The target was a KTSC domain-containing protein from Bacteroidota.

Target sequence: MNFKIDNRTYEIIRATDVDRDGIGIELWDRDNQKLILEIFRHDDKKKLMFSCDKGELPLEVVERFLREFEERVGRKFQEDNWED

Starting nanobody, numbered sequentially like the target: QVQLQESGGGLVAAGGSLRLSCAASGNISSFNLLGWYRQAPGKERELVASIYGEGLTLYADSVKGRFTISRDNAKNTVYLAMASLKPEDTAVYYCAATRRLVSASSAPKESAYDYWGQGTQVTVSS

All structures and binding effects described here were computed, and none was measured.

With serine 103 to glycine and serine 105 to phenylalanine, both in CDR3, the binder was predicted to hold the target more firmly. Ser105 had rested on the target's Trp28, whereas the larger phenyl ring lay against Leu35 and Glu38. Gly103 gave up the serine's hydrogen bonds to the target's Thr16 and Glu26, but the binder's Ala104 now bonded to Glu26 through its backbone, and its Ser106 to the backbone of Val18. The ring may have filled space that serine left empty, though neither substitution was tested alone. This design became the parent, the best so far and the basis for further substitutions.

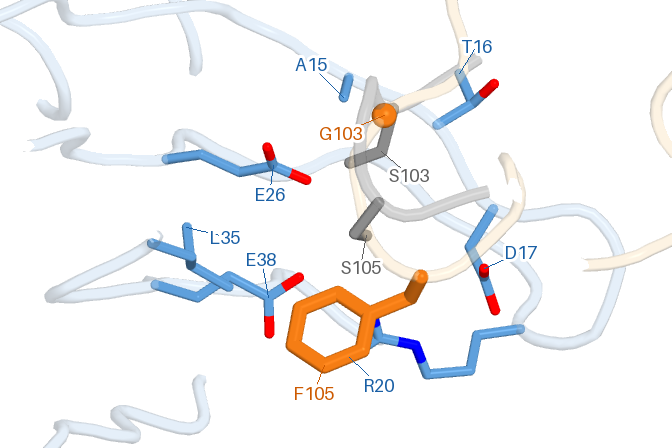
Serine 103 to glycine and serine 105 to phenylalanine near the target's Thr16, Glu26, Leu35 and Glu38, with old side chains gray, new ones orange and target residues blue. Dashes in these pictures mark polar contacts in a single prediction; a bond that most other predictions lack is treated as absent in the text.

With leucine 56 to asparagine in CDR2 and arginine 100 to glycine in CDR3, predicted affinity fell sharply. No reliable complex emerged. Leu56 had covered the target's strand residues Glu11, Ile13 and Trp28, while Arg100 only grazed Val18. Putting a small polar amide on that largely nonpolar patch seemed the likelier cause, although glycine could also have slackened CDR3.

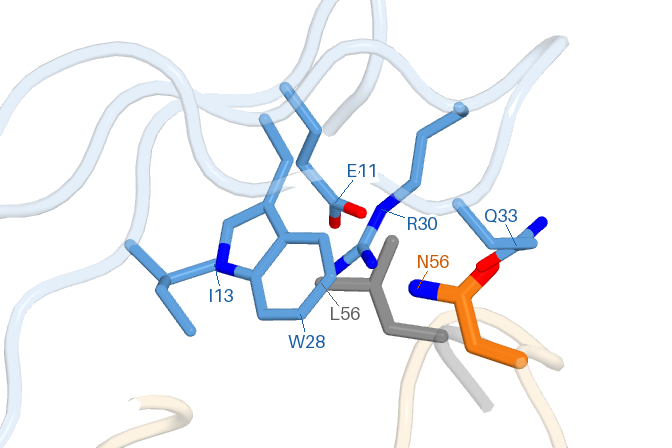
Leucine 56 to asparagine near the target's Glu11, Ile13 and Trp28.

Glycine 53 to proline and leucine 56 to serine, both in CDR2, gave what was expected to be a far poorer binder than the parent. The model could not settle on a placement. Serine was probably too short to replace leucine against the target's Ile13 and Trp28. Gly53 had only skimmed the target's Glu11, but proline may have forbidden a backbone shape the loop needed.

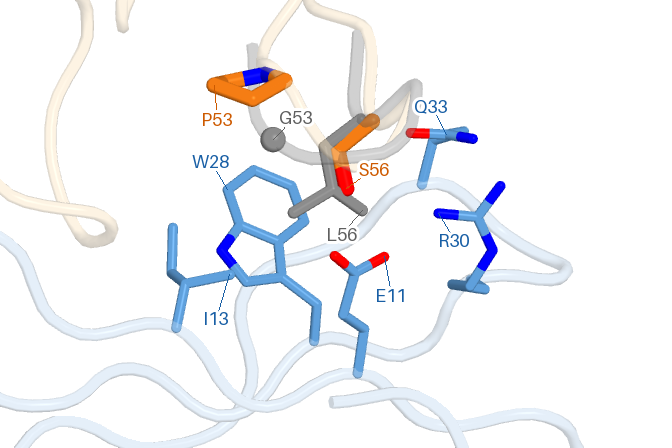
Glycine 53 to proline and leucine 56 to serine, overlaid on the parent's pose near the target's Glu11, Ile13 and Trp28.

The modeling suggested that tyrosine 52 to threonine in CDR2, with lysine 109 to arginine in CDR3, greatly loosened binding. The resulting pose was uncertain. Tyr52 had lain against the target's Ile13 and Trp28, and Lys109 had formed a salt bridge with Asp19 in a target loop. Since arginine kept the positive charge, the missing aromatic ring was the stronger suspect.

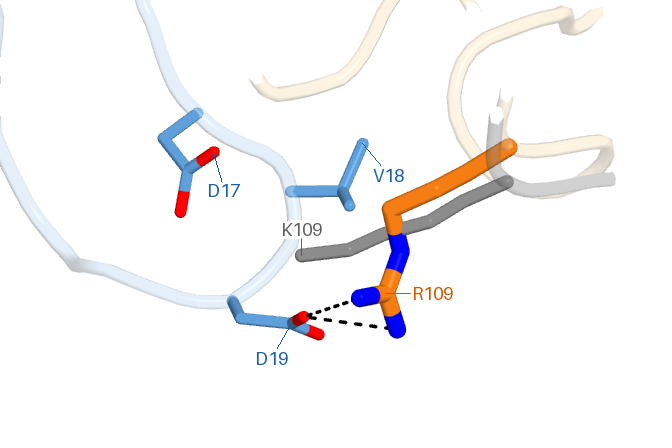
Lysine 109 to arginine beside the target's Asp17, Val18 and Asp19.

With threonine 57 to aspartate in CDR2 and phenylalanine 105 to leucine, the binder's predicted hold loosened. Asp57 kept the backbone hydrogen bond to the target's Gln33 but lost the one made by threonine's hydroxyl. Leu105 touched the target's Trp28 and Leu35 instead of Leu35 and Glu38, and the binder's Ala104 lost its bond to Glu26. New links from the binder's Gly103 to Thr16 and Lys109 to Asp17 apparently did not compensate.

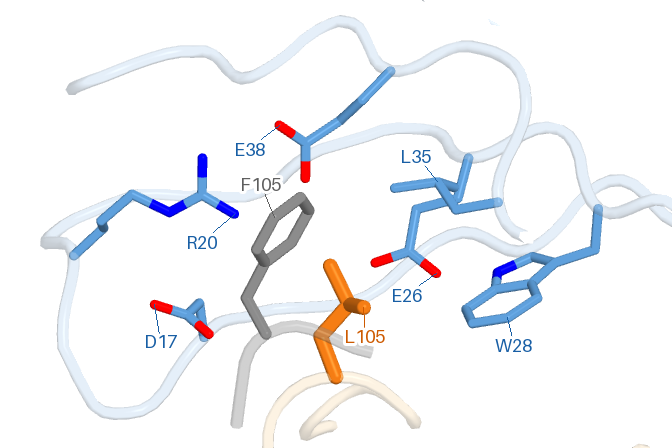
Phenylalanine 105 to leucine near the target's Trp28, Leu35 and Glu38.

The computed verdict on leucine 56 to arginine and threonine 57 to proline was greatly reduced binding. No dependable pose was found. Arginine would have brought a charge to leucine's place on the target's Ile13 and Trp28. Proline, lacking both a hydroxyl and a backbone NH, was poorly equipped to keep threonine's hydrogen bonds to the target's Gln33.

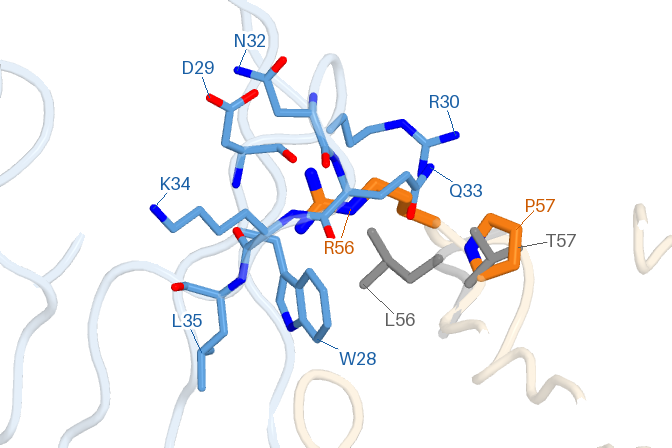
Leucine 56 to arginine and threonine 57 to proline, overlaid on the parent's pose near the target's Trp28, Arg30 and Gln33.

With leucine 56 to tyrosine alone, the binder was predicted to hold the target much less firmly. The complex was too uncertain for its contacts to explain why. One possibility was that the longer, rigid ring did not fit leucine's spot on the target's Glu11, Ile13 and Trp28 with the rest of CDR2 unchanged.

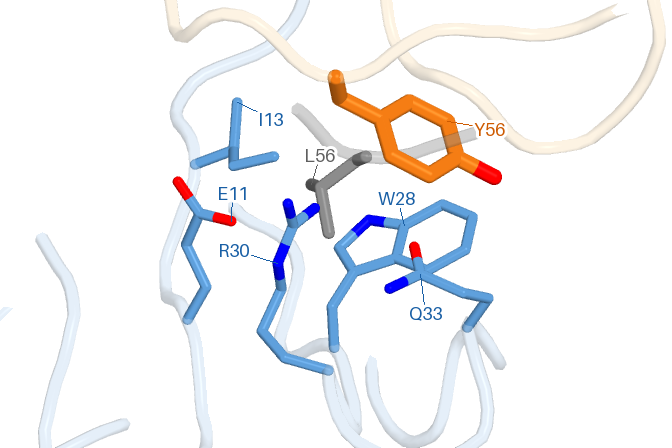
Leucine 56 to tyrosine near the target's Glu11, Ile13 and Trp28.

After tyrosine 52 to valine and phenylalanine 105 to lysine, affinity was expected to drop steeply. The binder found no convincing position. It had lost the rings that met the target's Ile13 and Trp28 on one side and Leu35 and Glu38 on the other. Lysine might have paired with Glu38, but neither replacement offered a broad nonpolar face.

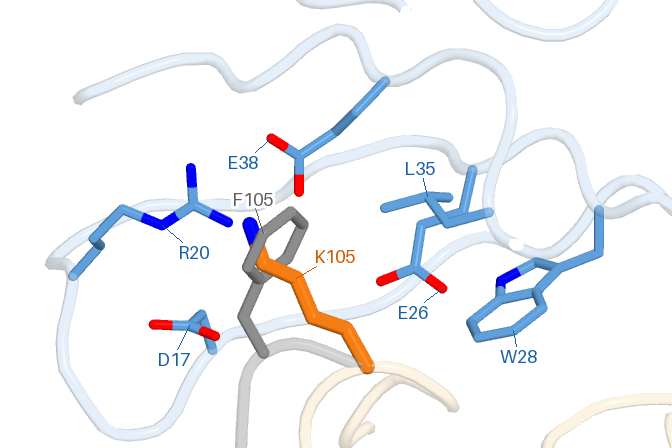
Phenylalanine 105 to lysine near the target's Arg20, Leu35 and Glu38.

Serine 111 to tyrosine in CDR3 yielded a binder predicted to be better than the parent. Serine had scarcely reached the target's Val18. Tyrosine lay against both Val18 and Asp19 and hydrogen-bonded to Asp19, while the binder's Ala112 also met Val18. A ring tipped with a hydroxyl seemed well suited to a loop with a nonpolar residue beside an acidic one. This design became the parent.

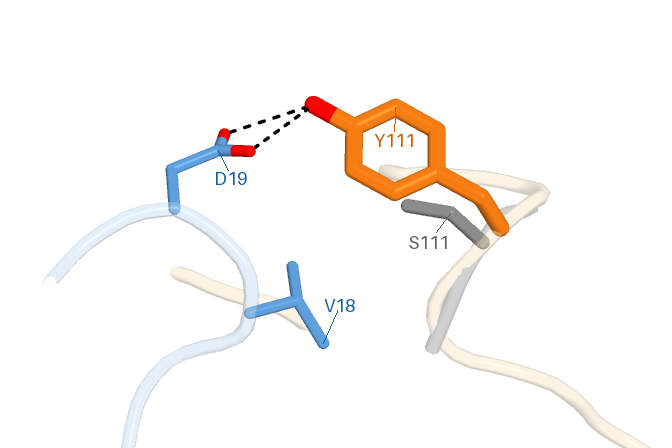
Serine 111 to tyrosine beside the target's Val18 and Asp19.

The model indicated that glycine 53 to leucine with glycine 103 to arginine weakened binding severely. It gave no trustworthy arrangement. Gly53 had lightly touched the target's Glu11, and Gly103 its Ala15, Thr16 and Glu26. Such slight contact did not necessarily mean spare room, and either bulky replacement could have crowded the target or distorted its own loop.

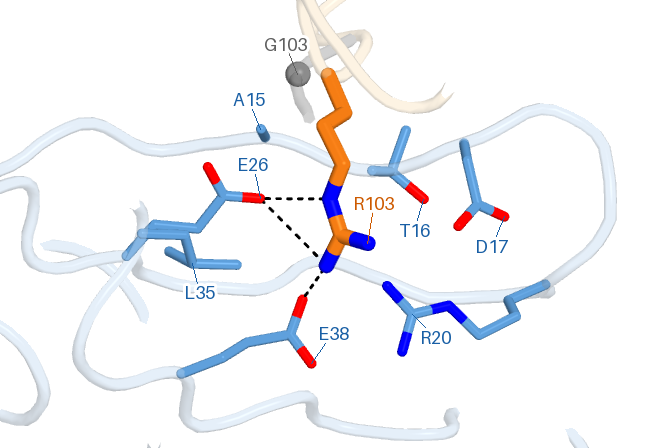
Glycine 103 to arginine near the target's Ala15, Thr16 and Glu26.

With leucine 56 to tyrosine and phenylalanine 105 to arginine, the computed hold became far looser. Tyr56 covered the same target residues as leucine had. Arg105 formed a salt bridge with the target's Glu38 and a hydrogen bond to Ser51, but left Leu35 and sat near the like-charged Arg20. The binder's Tyr52 also lost contact with Trp28. Repulsion and lost packing may have outweighed the salt bridge, but Tyr56 had already fared badly alone, so the blame could not be assigned to arginine.

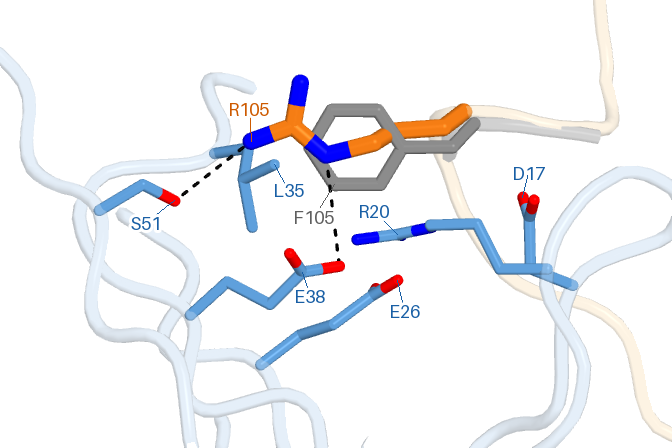
Phenylalanine 105 to arginine near the target's Arg20, Leu35, Glu38 and Ser51.

The computed verdict on glycine 55 to leucine and leucine 56 to tyrosine, both in CDR2, was improved binding. Leu55 lay against the target's Arg30 and Gln33, which glycine had only brushed. Tyr56 left Ile13, kept Glu11 and Trp28, reached Arg30 and Gln33, and hydrogen-bonded to Glu11. The binder's Tyr52 gained a hydrogen bond to Glu26 and its Gly103 a backbone bond to Thr16, although its Thr57 no longer bonded to Gln33. Tyr56 had scored poorly beside glycine, so Leu55 may have helped seat the ring differently, though it was never tested alone. Both substitutions entered the parent.

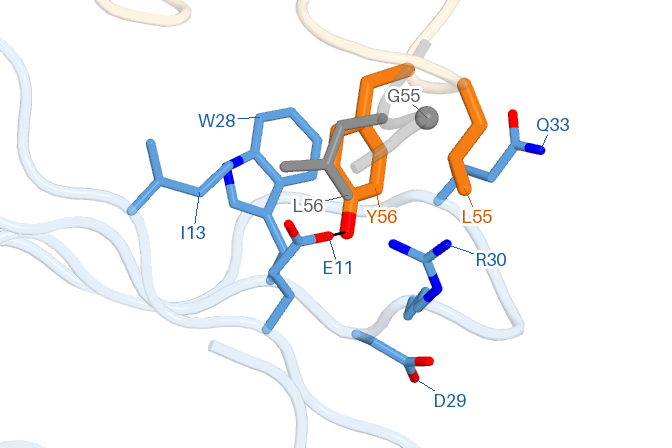
Glycine 55 to leucine and leucine 56 to tyrosine near the target's Glu11, Trp28, Arg30 and Gln33.

With leucine 101 to arginine in CDR3, the binder was predicted to grip the target far less firmly. No credible complex formed. Leu101 had hydrogen-bonded to the target's Thr16 through its backbone, which arginine could in principle also do, so the contacts did not explain the loss. The leucine side chain may have supported the loop's shape.

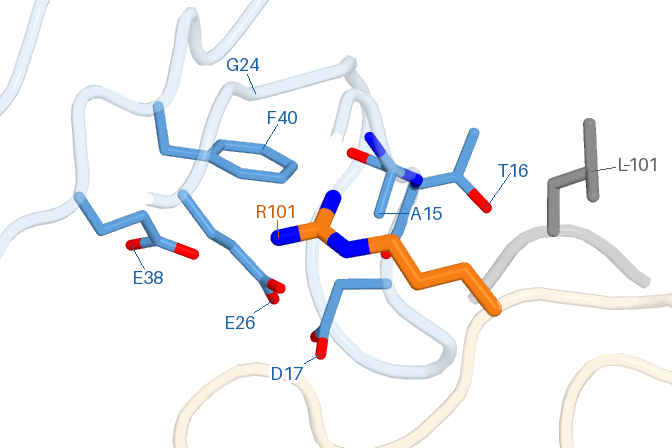
Leucine 101 to arginine, overlaid on the parent's pose near the target's Ala15, Thr16 and Glu26.

Following tyrosine 56 to lysine and phenylalanine 105 to leucine, expected affinity decreased greatly. The binding position was left unresolved. Lysine could have complemented the target's Glu11, but it lacked a ring to lay on Trp28 and would have approached the positive Arg30. Leu105, in place of the ring on the target's Leu35 and Glu38, had featured in a weaker design before and may have contributed.

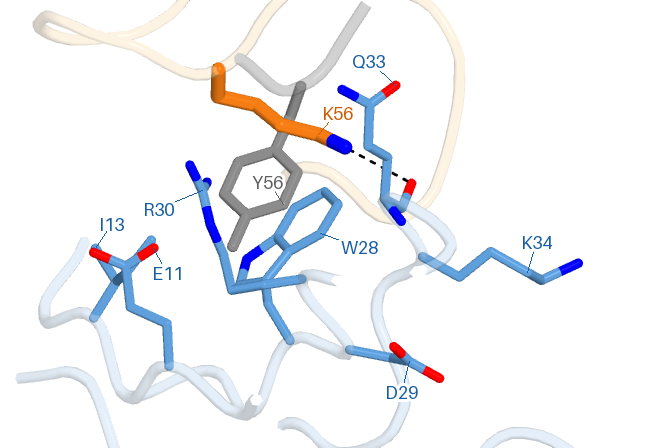
Tyrosine 56 to lysine near the target's Glu11, Trp28 and Arg30.

Tyrosine 52 to tryptophan with arginine 100 to tyrosine made for a much poorer predicted binder than the parent. Its placement was unreliable. Tyr52 had fitted against the target's Ile13, Glu26 and Trp28 while bonding to Glu26, and the wider, hydroxyl-free tryptophan may have matched neither role. Arg100 had made little contact with the target's Val18, but an effect of replacing it could not be excluded.

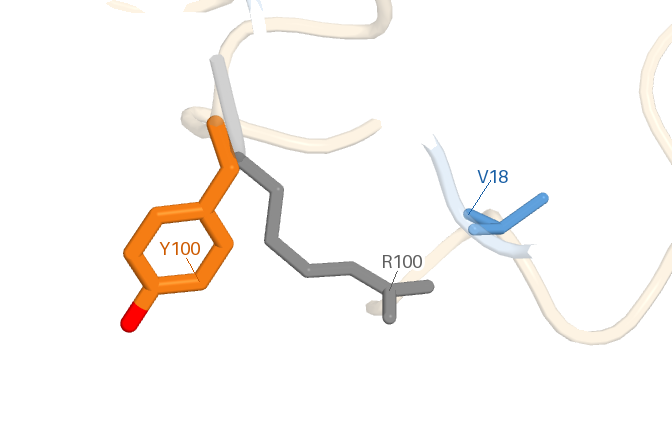
Arginine 100 to tyrosine, overlaid on the parent's pose beside the target's Val18.

The calculation suggested that tyrosine 52 to histidine with leucine 101 to tryptophan loosened binding drastically. Again no pose could be trusted. The shorter, more polar histidine probably could not both cover the target's Ile13 and Trp28 and reach Glu26. Tryptophan's bulk may have disturbed the backbone pairing with the target's Thr16.

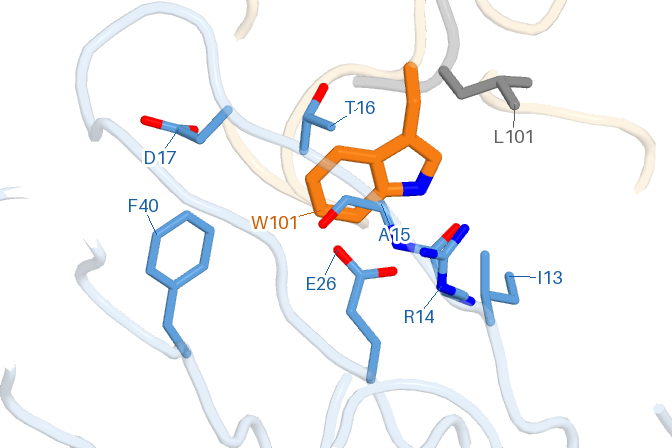
Leucine 101 to tryptophan, overlaid on the parent's pose near the target's Arg14, Ala15 and Thr16.

The best design overall carried glycine 55 to leucine, leucine 56 to tyrosine, serine 103 to glycine, serine 105 to phenylalanine and serine 111 to tyrosine. It was predicted to bind far better than the starting nanobody, and its interface was modeled with confidence.

Final sequence: QVQLQESGGGLVAAGGSLRLSCAASGNISSFNLLGWYRQAPGKERELVASIYGELYTLYADSVKGRFTISRDNAKNTVYLAMASLKPEDTAVYYCAATRRLVGAFSAPKEYAYDYWGQGTQVTVSS

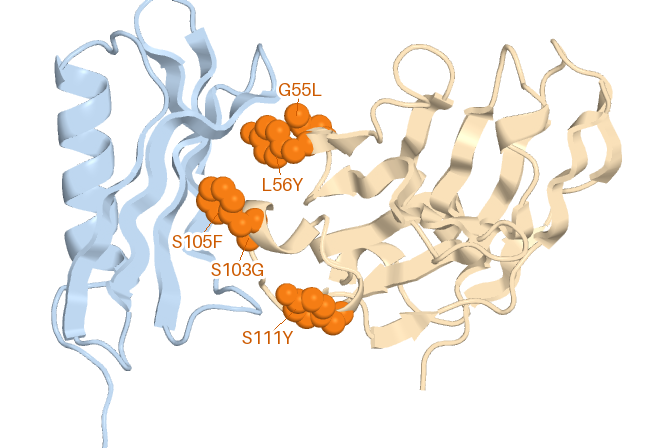
The whole final complex, with the target pale blue, the binder pale orange and the side chains that differ from the start as orange spheres.

The predictions favored aromatic and nonpolar side chains across the target's strands, with hydroxyls reaching its acidic residues. In CDR2 this meant Tyr52 on the target's Ile13, Glu26 and Trp28, and the Leu55–Tyr56 pair together spanning Glu11, Trp28, Arg30 and Gln33. In CDR3 it meant Phe105 on the target's Leu35 and Glu38, with Leu101, Gly103 and Ala104 supplying backbone bonds to Thr16 and Glu26. The target's Val18–Asp19 loop was best served by the binder's Val102 and Ser106 against Val18, a positive Lys109 and the ring and hydroxyl of Tyr111.

The predictions disfavored arginine at binder position 101 and tyrosine at 56 without Leu55. Designs also fared worse when they replaced Tyr52 or Phe105, put small polar or positive residues at 56, added bulk at 53 and 103, or placed proline in CDR2, although these came from paired substitutions whose separate effects remained uncertain.